User: The target is a Holliday junction resolvase from Rudiviridae.

Target sequence: MKNFRASGKYYEYKALDFLKQNGFFALRIPVSGTGKQPLPDIIAVRENTIYPIEVKSTSKNRIVIDDFQINKLFEFCKILSFCNCKPAILVFFKKYKNVILQEVYRNERTEIYFKK

Starting nanobody binder, numbered sequentially: QVQLVESGGGLVQAGGSLRLSCAASGFSVSTNVMAWYRQAPGKEREWVAAIEGRSGSTRYADSVKGRFTISRDNAKNTVYLQMNSLKPEDTAVYYCNVLKDNKGRTAQQYWGQGTQVTVSA

Computed backbone of the complex, before any changes:
């Protein structure tokens, strides 16, 4: 059996499916990590709110998101200034076969921790 | 404490029907996204159907549309999956799932232990 966990695109597509299955309308932004523009991995919409989302995966039970990554999502929200825009991080906890979707705050170190 | 307990699996002939139940505790099915997933041997777990808590809107994977119906009974805090016109390829362990908001604006999945469905040719 081949191991796909090393591919960043794999988890971005899994995230897209997860979001759609949970009532979001979602689109993946190709090449978001290759330029200098503040592009999220995914744009998702539910209940009049737009969520620019970064996708992460880890084999640990926690992950720290530095404020630079969070600020990137808020910079993206500036083009949506007339909209309710809520940056979020979607983390796949591979060891636990589970995910967390967490809204984040500007200029803040965010720790996302899976509790069983 | 979040707990999900599936029941209703079994052996059935192709073309037959089964109804799965998922009894939930520690949260309300009426305010959370509830879903069924399934996992066949050697395959990854796949999404089957979901019901939104607030609106009650349902969604289905293409492979089960027209054959499966997800529903709930809010008074019993239970979600159902009615499976009709069953095919051998529907053979899998079926899992109940909730995407539940935990304080601090996080949402995470919780899983039941699963119930086996076997569809004979």
């Amino acid at each position: 059996m081949k191991n796909f966990r090393a591919s960043g695109k794999y988890y971005e597509y899994k995230a897209l499916d997860f979001l759609k299955q949970n009532g979001f309308f979602a689109l993946r932004i190709p090449v978001s990590g290759t330029g200098k523009q503040p592009l999220p991995d995914i744009i998702a919409v539910r209940e009049n709110t737009i969520y620019p989302i970064e996708v992460k995966s880890t084999s640990k039970n926690r992950i720290v998101i530095d404020d630079f990554q969070i600020n990137k999502l808020f910079e993206f929200c500036k083009i949506l200034s007339f909209c309710n825009c809520k940056p979020a991080i979607l983390v796949f906890f591979k060891k636990y076969k589970n995910v967390i979707l967490q809204e984040v705050y500007r200029n803040e170190r965010t720790e996302i921790y899976f509790k069983k | 404490q979040v707990q999900l307990v599936e029941s209703g699996g079994g052996l059935v002939q192709a073309g037959g029907s089964l109804r799965l139940s998922c009894a939930a505790s520690g949260f309300s099915v009426s305010t959370n996204v509830m879903a069924w997933y399934r996992q066949a041997p050697g395959k990854e777990r796949e999404w089957v159907a979901a019901i939104e808590g607030r609106s009650g809107s349902t969604r289905y994977a293409d492979s089960v549309k027209g054959r499966f119906t997800i529903s709930r009974d809010n008074a019993k805090n239970t979600v159902y999956l009615q499976m009709n016109s069953l095919k051998p390829e529907d053979t899998a362990v079926y899992y109940c799932n909730v995407l539940k908001d935990n304080k601090g604006r996080t949402a995470q999945q919780y899983w039941g232990q699963g119930t086996q469905v076997t569809v004979s040719a």

Expert: All structures and binding effects here are computed predictions, not measurements.

User: Binder Glu52, in CDR2, only grazes target Gly23. Is E52Q likely to harm binding?

Expert: No, it is likely neutral, so the starting sequence remains the working design. Gln52 brushes target Asn22, Gly23 and Arg46, and binder Gln108 gains contact with target Ile100. Position 52 seems too peripheral for this loss of charge to matter.

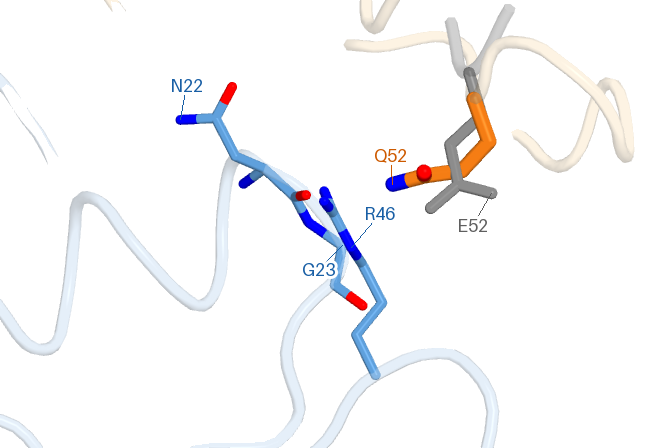
E52Q near target Asn22, Gly23 and Arg46, with the old side chain gray, the new one orange and target residues blue. Only one of the repeated predictions is pictured each time, with dashes for its possible hydrogen bonds; the text follows the consensus of the predictions, so the two can differ.

User: In CDR3, Gly104 has no steady contact. Arg105 pairs backbones with target Glu103 and rests against it and Tyr105. Gln109 touches target Phe18 and Val99, and its backbone bonds to Asn98. Rate G104D, R105F and Q109R together for affinity.

Expert: Strongly negative, most likely. No reliable binding pose emerges, so there are no new contacts to show which substitution is responsible.

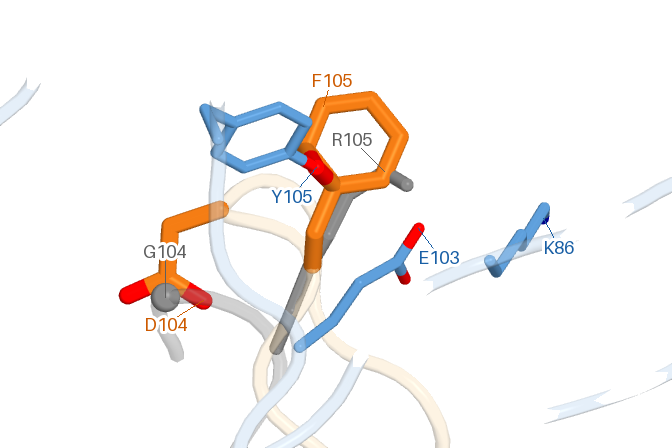
R105F and G104D with target Lys86, Glu103 and Tyr105.

User: Binder Glu52 skims target Gly23, Thr106 lies against target Ile100 and Gln102, and Ala107 pairs backbones with target Leu101. Does E52H with T106H and A107V enhance affinity?

Expert: No, predicted affinity is greatly diminished, and the placement is uncertain. Larger side chains might disturb CDR3's fit along the target strand, but their effects cannot be separated.

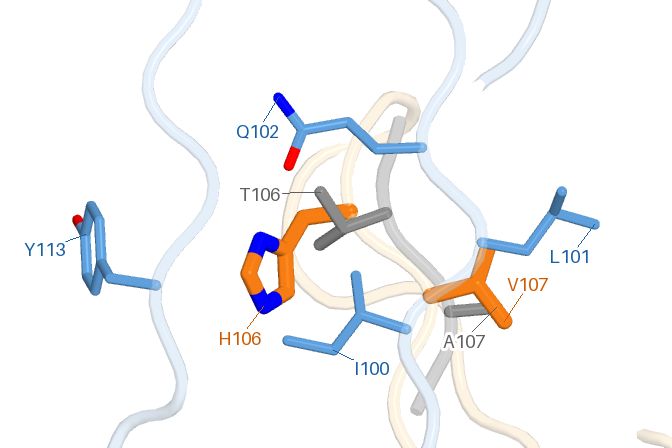
T106H and A107V with target Ile100, Leu101, Gln102 and Tyr113.

User: R105G removes the binder side chain lying on target Glu103 and Tyr105. Should I expect binding to stay intact or change?

Expert: Expect a change for the better, and this becomes the working design. Gly105 keeps the backbone pairing with Glu103, and its backbone also bonds to Tyr105. Binder Thr106 and the Gly104 backbone now hydrogen-bond to target Gln102. Glycine's small size and flexibility may let the loop settle against the strand.

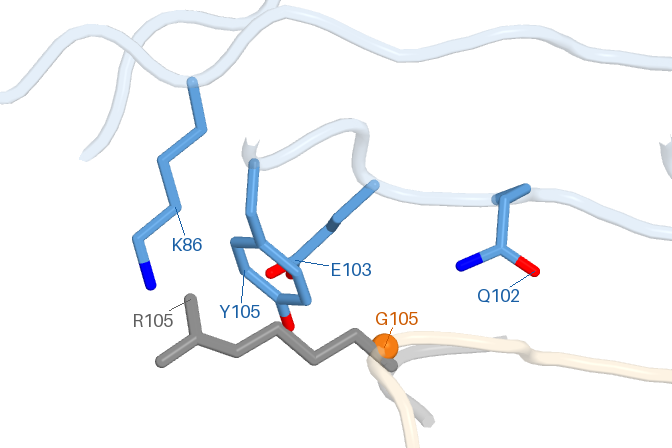
R105G with target Lys86, Gln102, Glu103 and Tyr105.

User: Binder Glu52 now has no steady contact, and Ala107 bonds to the backbone of target Leu101. Which binds more tightly, E52Q with A107K or the working design?

Expert: The variant is predicted to, and both substitutions carry forward. Gln52 grazes target Asn22 and Gly23. Lys107 keeps the backbone bond and leans on Leu101, though it nears the like charge of target Arg46. Since E52Q was neutral earlier, the lysine's hydrocarbon stem may be what helps, but A107K is not tested alone.

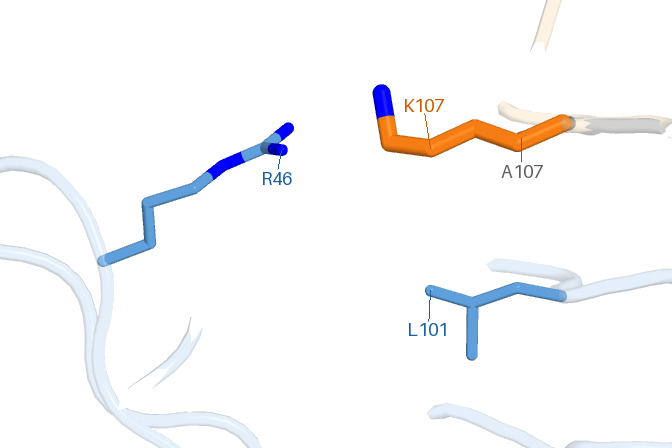
A107K with target Arg46 and Leu101.

User: Binder Arg59, in CDR2, touches target Lys20 and bonds to its backbone. Leu99, in CDR3, sits on target Phe18 and Asn22, and the Gly104 backbone bonds to target Gln102. Would R59K, L99P and G104K together be preferred?

Expert: No, the working design is predicted to bind far better, and the variant finds no convincing pose. Proline's rigidity or the loss of glycine could distort CDR3.

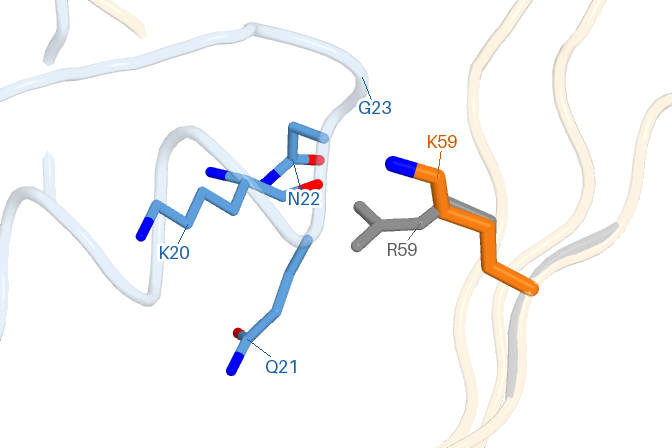
R59K, laid onto the earlier design's pose, with target Lys20, Gln21, Asn22 and Gly23.

User: Is R59K alone, at that contact with target Lys20, likely to be harmful?

Expert: No, likely neutral, and Arg59 stays. Lysine keeps the bond to the Lys20 backbone, although the packing there goes, as does a bond from binder Tyr37 to target Gln21. Either long, basic residue seems adequate, which points to L99P, G104K or the combination for the previous loss.

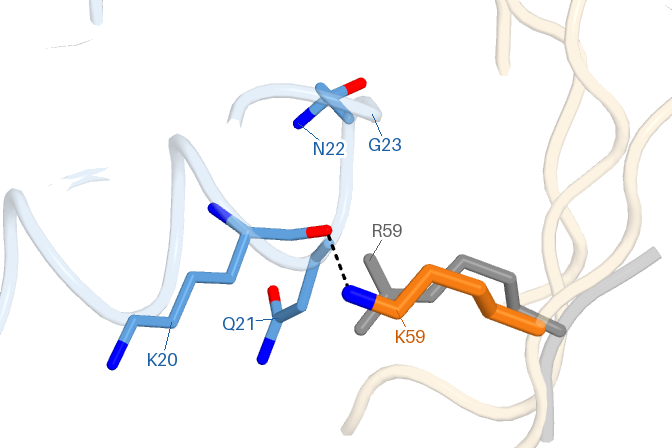
R59K with target Lys20, Gln21, Asn22 and Gly23.

User: Binder Leu99 rests on Phe18 and Asn22 of the target helix. Rate L99F as positive, negative or null for affinity.

Expert: Positive, most likely, and Phe99 joins the working design. It touches the same residues, while binder Tyr37 loses its bond to target Gln21. A broad aromatic ring probably covers this patch, especially Phe18, better than leucine does.

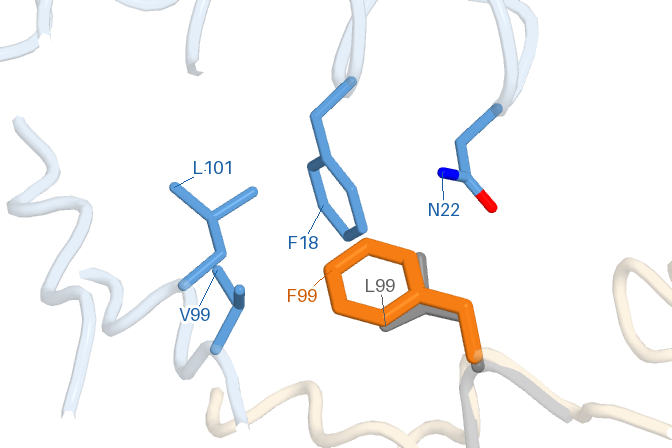
L99F with target Phe18, Asn22, Val99 and Leu101.

User: Does F99M, replacing that ring against target Phe18 and Asn22, enhance affinity?

Expert: No, predicted affinity is diminished. Met99 reaches the same partners, so the difference presumably lies in the fit, with a flat, rigid ring suiting this surface better than a flexible chain.

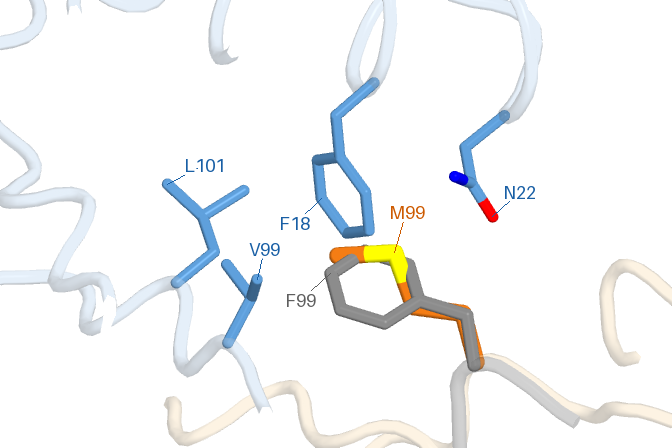
F99M with target Phe18, Asn22, Val99 and Leu101.

User: The binder's Gly104 backbone bonds to target Gln102, while Gln109 contacts target Phe18, Val99 and Asn98. Should G104K with Q109Y leave binding intact?

Expert: No, expect a large change for the worse. Both positions keep their contacts, and Tyr109 adds a hydrogen bond to target Asn22. However, binder Gln108 loses its hold on target Phe114 and Lys115. Either substitution might strain the loop, but the contacts don't clearly account for so large a drop.

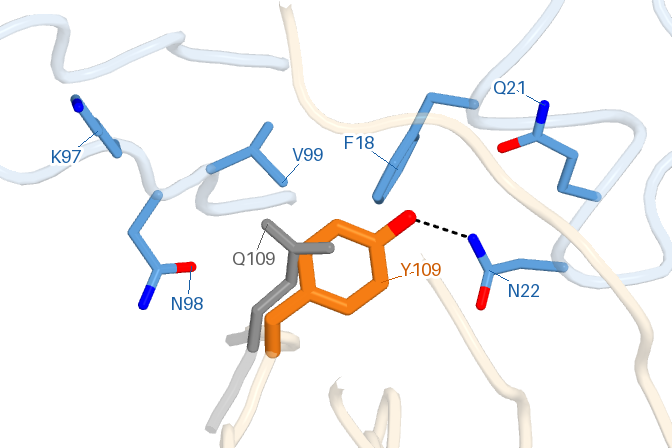
Q109Y with target Phe18, Gln21, Asn22, Lys97, Asn98 and Val99.

User: Binder Gly105 pairs backbones with target Glu103. Gln108 lies on target Ile100 and Phe114 and bonds to the Lys115 backbone. Which binds more tightly, G105A with Q108S or the working design?

Expert: The working design, by prediction. Ala105 keeps the pairing and adds contacts with target Gln102, Glu103 and Tyr105, but Ser108 only skims target Asn98, Val99 and Ile100. The cost could come from serine's short reach, the loss of glycine, or both.

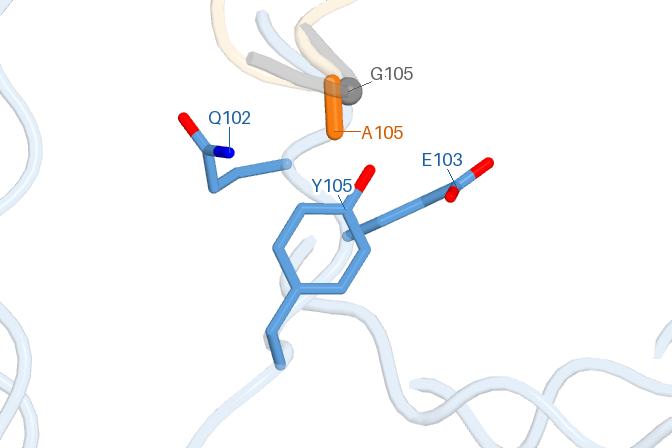
G105A with target Gln102, Glu103 and Tyr105.

User: Binder Val33, in CDR1, touches target Asn22, while Thr106 and the Gly104 backbone bond to target Gln102. Would V33T, G104Y and T106L together be preferred?

Expert: No, the working design is expected to bind far better, and the variant has no dependable pose. Gly104 is again replaced in a sharply weaker variant, which casts suspicion on that change without isolating it.

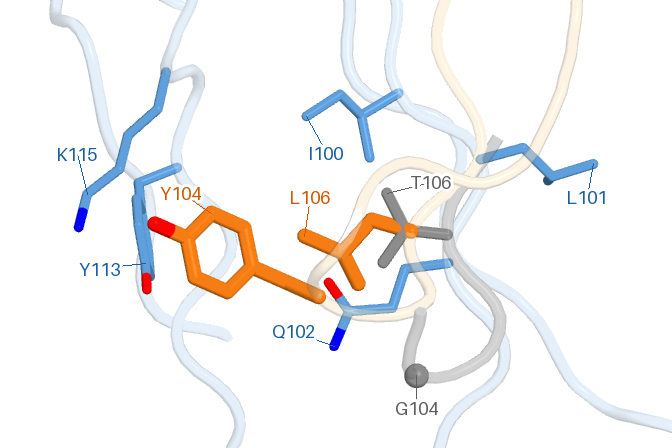
T106L and G104Y with target Ile100, Leu101, Gln102, Tyr113 and Lys115.

User: Binder Gly105 holds target Glu103 through backbone alone. Is G105M likely to be harmful?

Expert: Yes, likely harmful. Met105 keeps the pairing and rests on target Glu103 and Tyr105, as arginine did. Yet binder Thr106 loses its hydrogen bond to target Gln102, and Gln108 slips off target Ile100 and Phe114. A side chain here seems to shift the neighbouring residues at a cost that outweighs its packing.

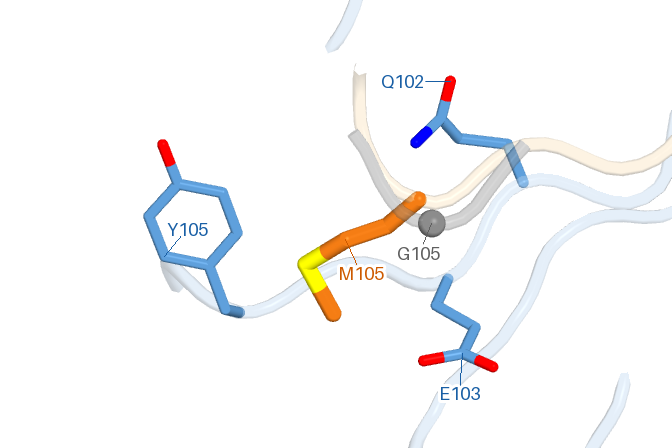
G105M with target Gln102, Glu103 and Tyr105.

User: Binder Gln52 grazes target Asn22, Gly23 and Arg46, Thr106 bonds to target Gln102, and Lys107 lies on target Leu101 near Arg46. Rate Q52D, T106I and K107M together for affinity.

Expert: Positive, most likely, and all three enter the working design. Asp52 has no steady contact, and Ile106 rests against Gln102. Met107 keeps the backbone pairing and nestles against target Phe24 and Leu101. Binder Asp101 gains a salt bridge with Arg46, perhaps because the lysine's competing positive charge is gone. The gain comes despite binder Gly104 releasing Gln102 and Gln108 leaving target Phe114 and Lys115, and no single substitution can claim it.

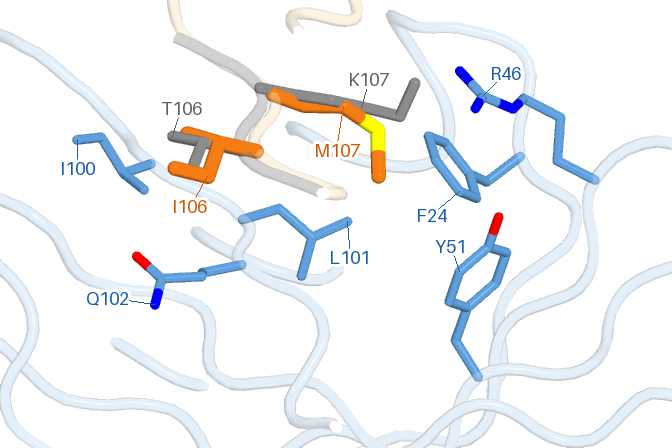
K107M and T106I with target Phe24, Arg46, Tyr51, Ile100, Leu101 and Gln102.

User: Binder Phe99 covers target Phe18 and Asn22, and Gly105 pairs with target Glu103. Gln109 touches target Phe18 and bonds to Asn98 and Val99. Does F99V with G105L and Q109T enhance affinity?

Expert: No, predicted affinity falls steeply. Binder Val99 misses Asn22, and Leu105 presses on target Tyr51, Leu101 and Glu103. Thr109 keeps the hydrogen bonds but no longer packs against target Val99. Losing the ring and the glycine each hurt separately before, so both plausibly contribute.

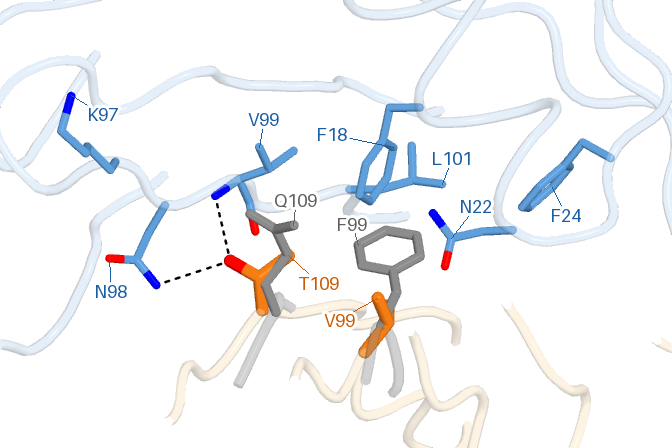
Q109T and F99V with target Phe18, Asn22, Phe24, Lys97, Asn98, Val99 and Leu101.

User: Binder Ala50, in CDR2, just brushes target Gln21, and Asp101 forms the salt bridge with target Arg46. Should A50V with D101L leave binding intact?

Expert: No, expect it to become much worse. Val50 presses against Gln21, while the new leucine only grazes target Glu103. The salt bridge disappears, and binder Gln109 loses hydrogen bonds to target Asn98 and Val99. Losing the charge pair is a plausible cause, though crowding by valine may also matter.

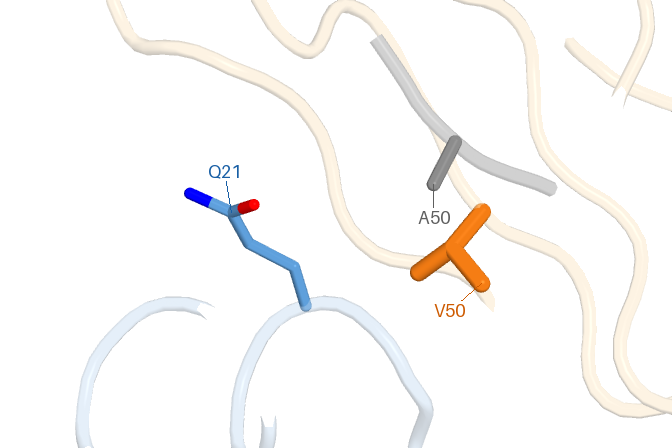
A50V with target Gln21.

User: Binder Met107 lies against target Phe24 and Leu101 and pairs with the Leu101 backbone. Which binds more tightly, M107A or the working design?

Expert: Neither; they look equivalent in the predictions, and Met107 stays. Alanine gives up the packing but keeps the backbone bond. Methionine's packing therefore seems to add little, and the earlier gain may owe more to removing lysine or to the accompanying substitutions.

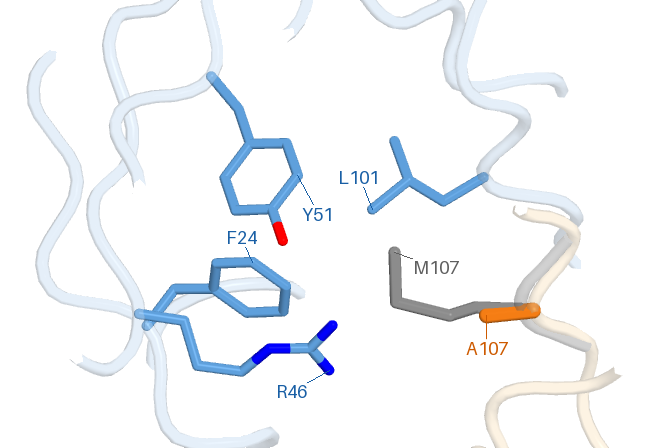
M107A with target Phe24, Arg46, Tyr51 and Leu101.

User: Binder Ala50 makes only glancing contact with target Gln21. Would A50S be preferred?

Expert: No, neither is predicted to bind better, so Ala50 remains. Serine hydrogen-bonds to the Gln21 backbone, and binder Arg59 gains packing on target Lys20. The new bond may merely replace one made with water.

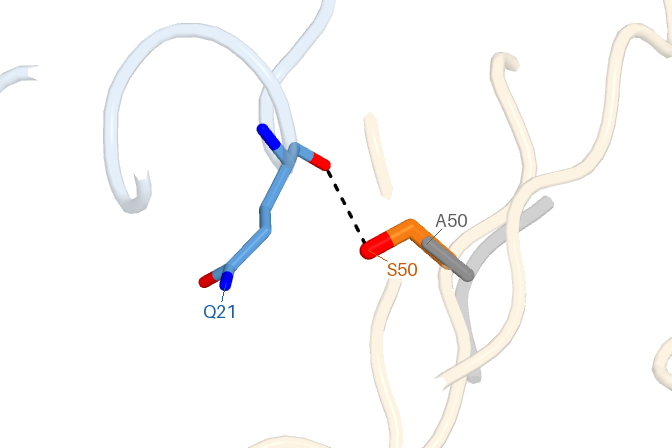
A50S with target Gln21.

User: Binder Val33 sits against target Asn22, and Tyr110, in CDR3, has no steady contact. Is V33F with Y110E likely to be harmful?

Expert: Yes, likely harmful, and neither is kept. Phe33 spreads over target Gln21, Asn22 and Gly23, while Glu110 stays clear of the target. The ring may be too bulky for this polar patch, or Tyr110 may support the loop; the contacts don't settle it.

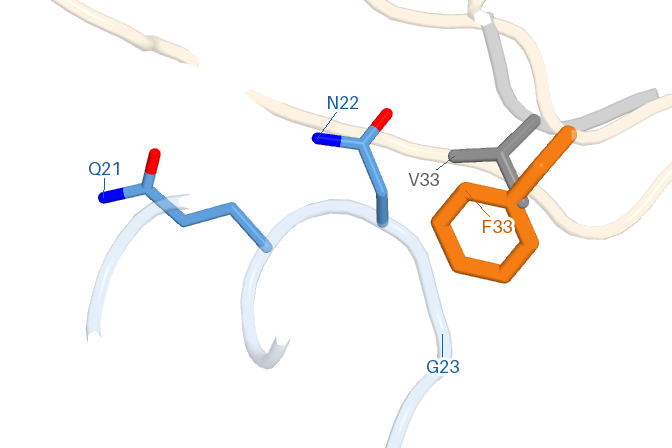
V33F with target Gln21, Asn22 and Gly23.

User: Which design comes out best, and what does this target want from a binder?

Expert: The best carries E52D, L99F, R105G, T106I and A107M relative to the start. It is predicted to bind far better, with a confidently modelled interface.

Final sequence: QVQLVESGGGLVQAGGSLRLSCAASGFSVSTNVMAWYRQAPGKEREWVAAIDGRSGSTRYADSVKGRFTISRDNAKNTVYLQMNSLKPEDTAVYYCNVFKDNKGGIMQQYWGQGTQVTVSA

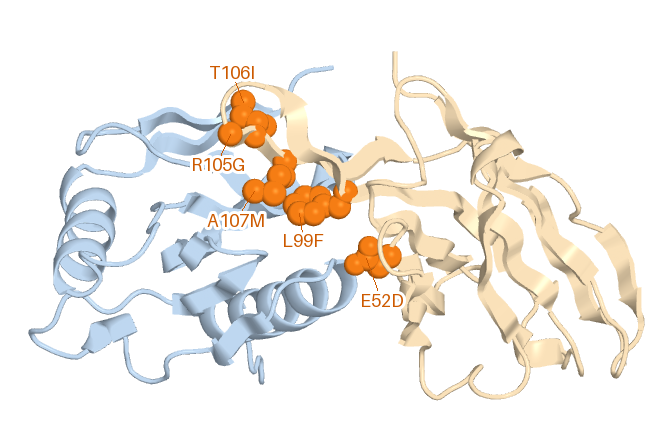
The final complex, with the target pale blue, the binder pale orange and side chains that differ from the start as orange spheres.

The predictions favor a CDR3 that runs along the target strand, with binder Gly105, Met107 and Gln109 pairing backbones with target Glu103, Leu101 and Val99. Glycine is preferred at 105, while methionine or alanine serves at 107. Between them, binder Ile106 and Gln108 rest on target Gln102 and Ile100.

Against target Phe18 and Asn22, the predictions favor an aromatic ring at binder position 99, with Val33 also touching Asn22 and framework Trp47 on target Gln21. They support keeping the salt bridges from binder Asp101 to target Arg46 and from binder Arg54 to target Glu47, though neither is tested alone.

They argue against a side chain at binder position 105 or an aliphatic one at 99. Replacing binder Gly104 or Gln109 also looks risky, although that evidence comes only from combined substitutions.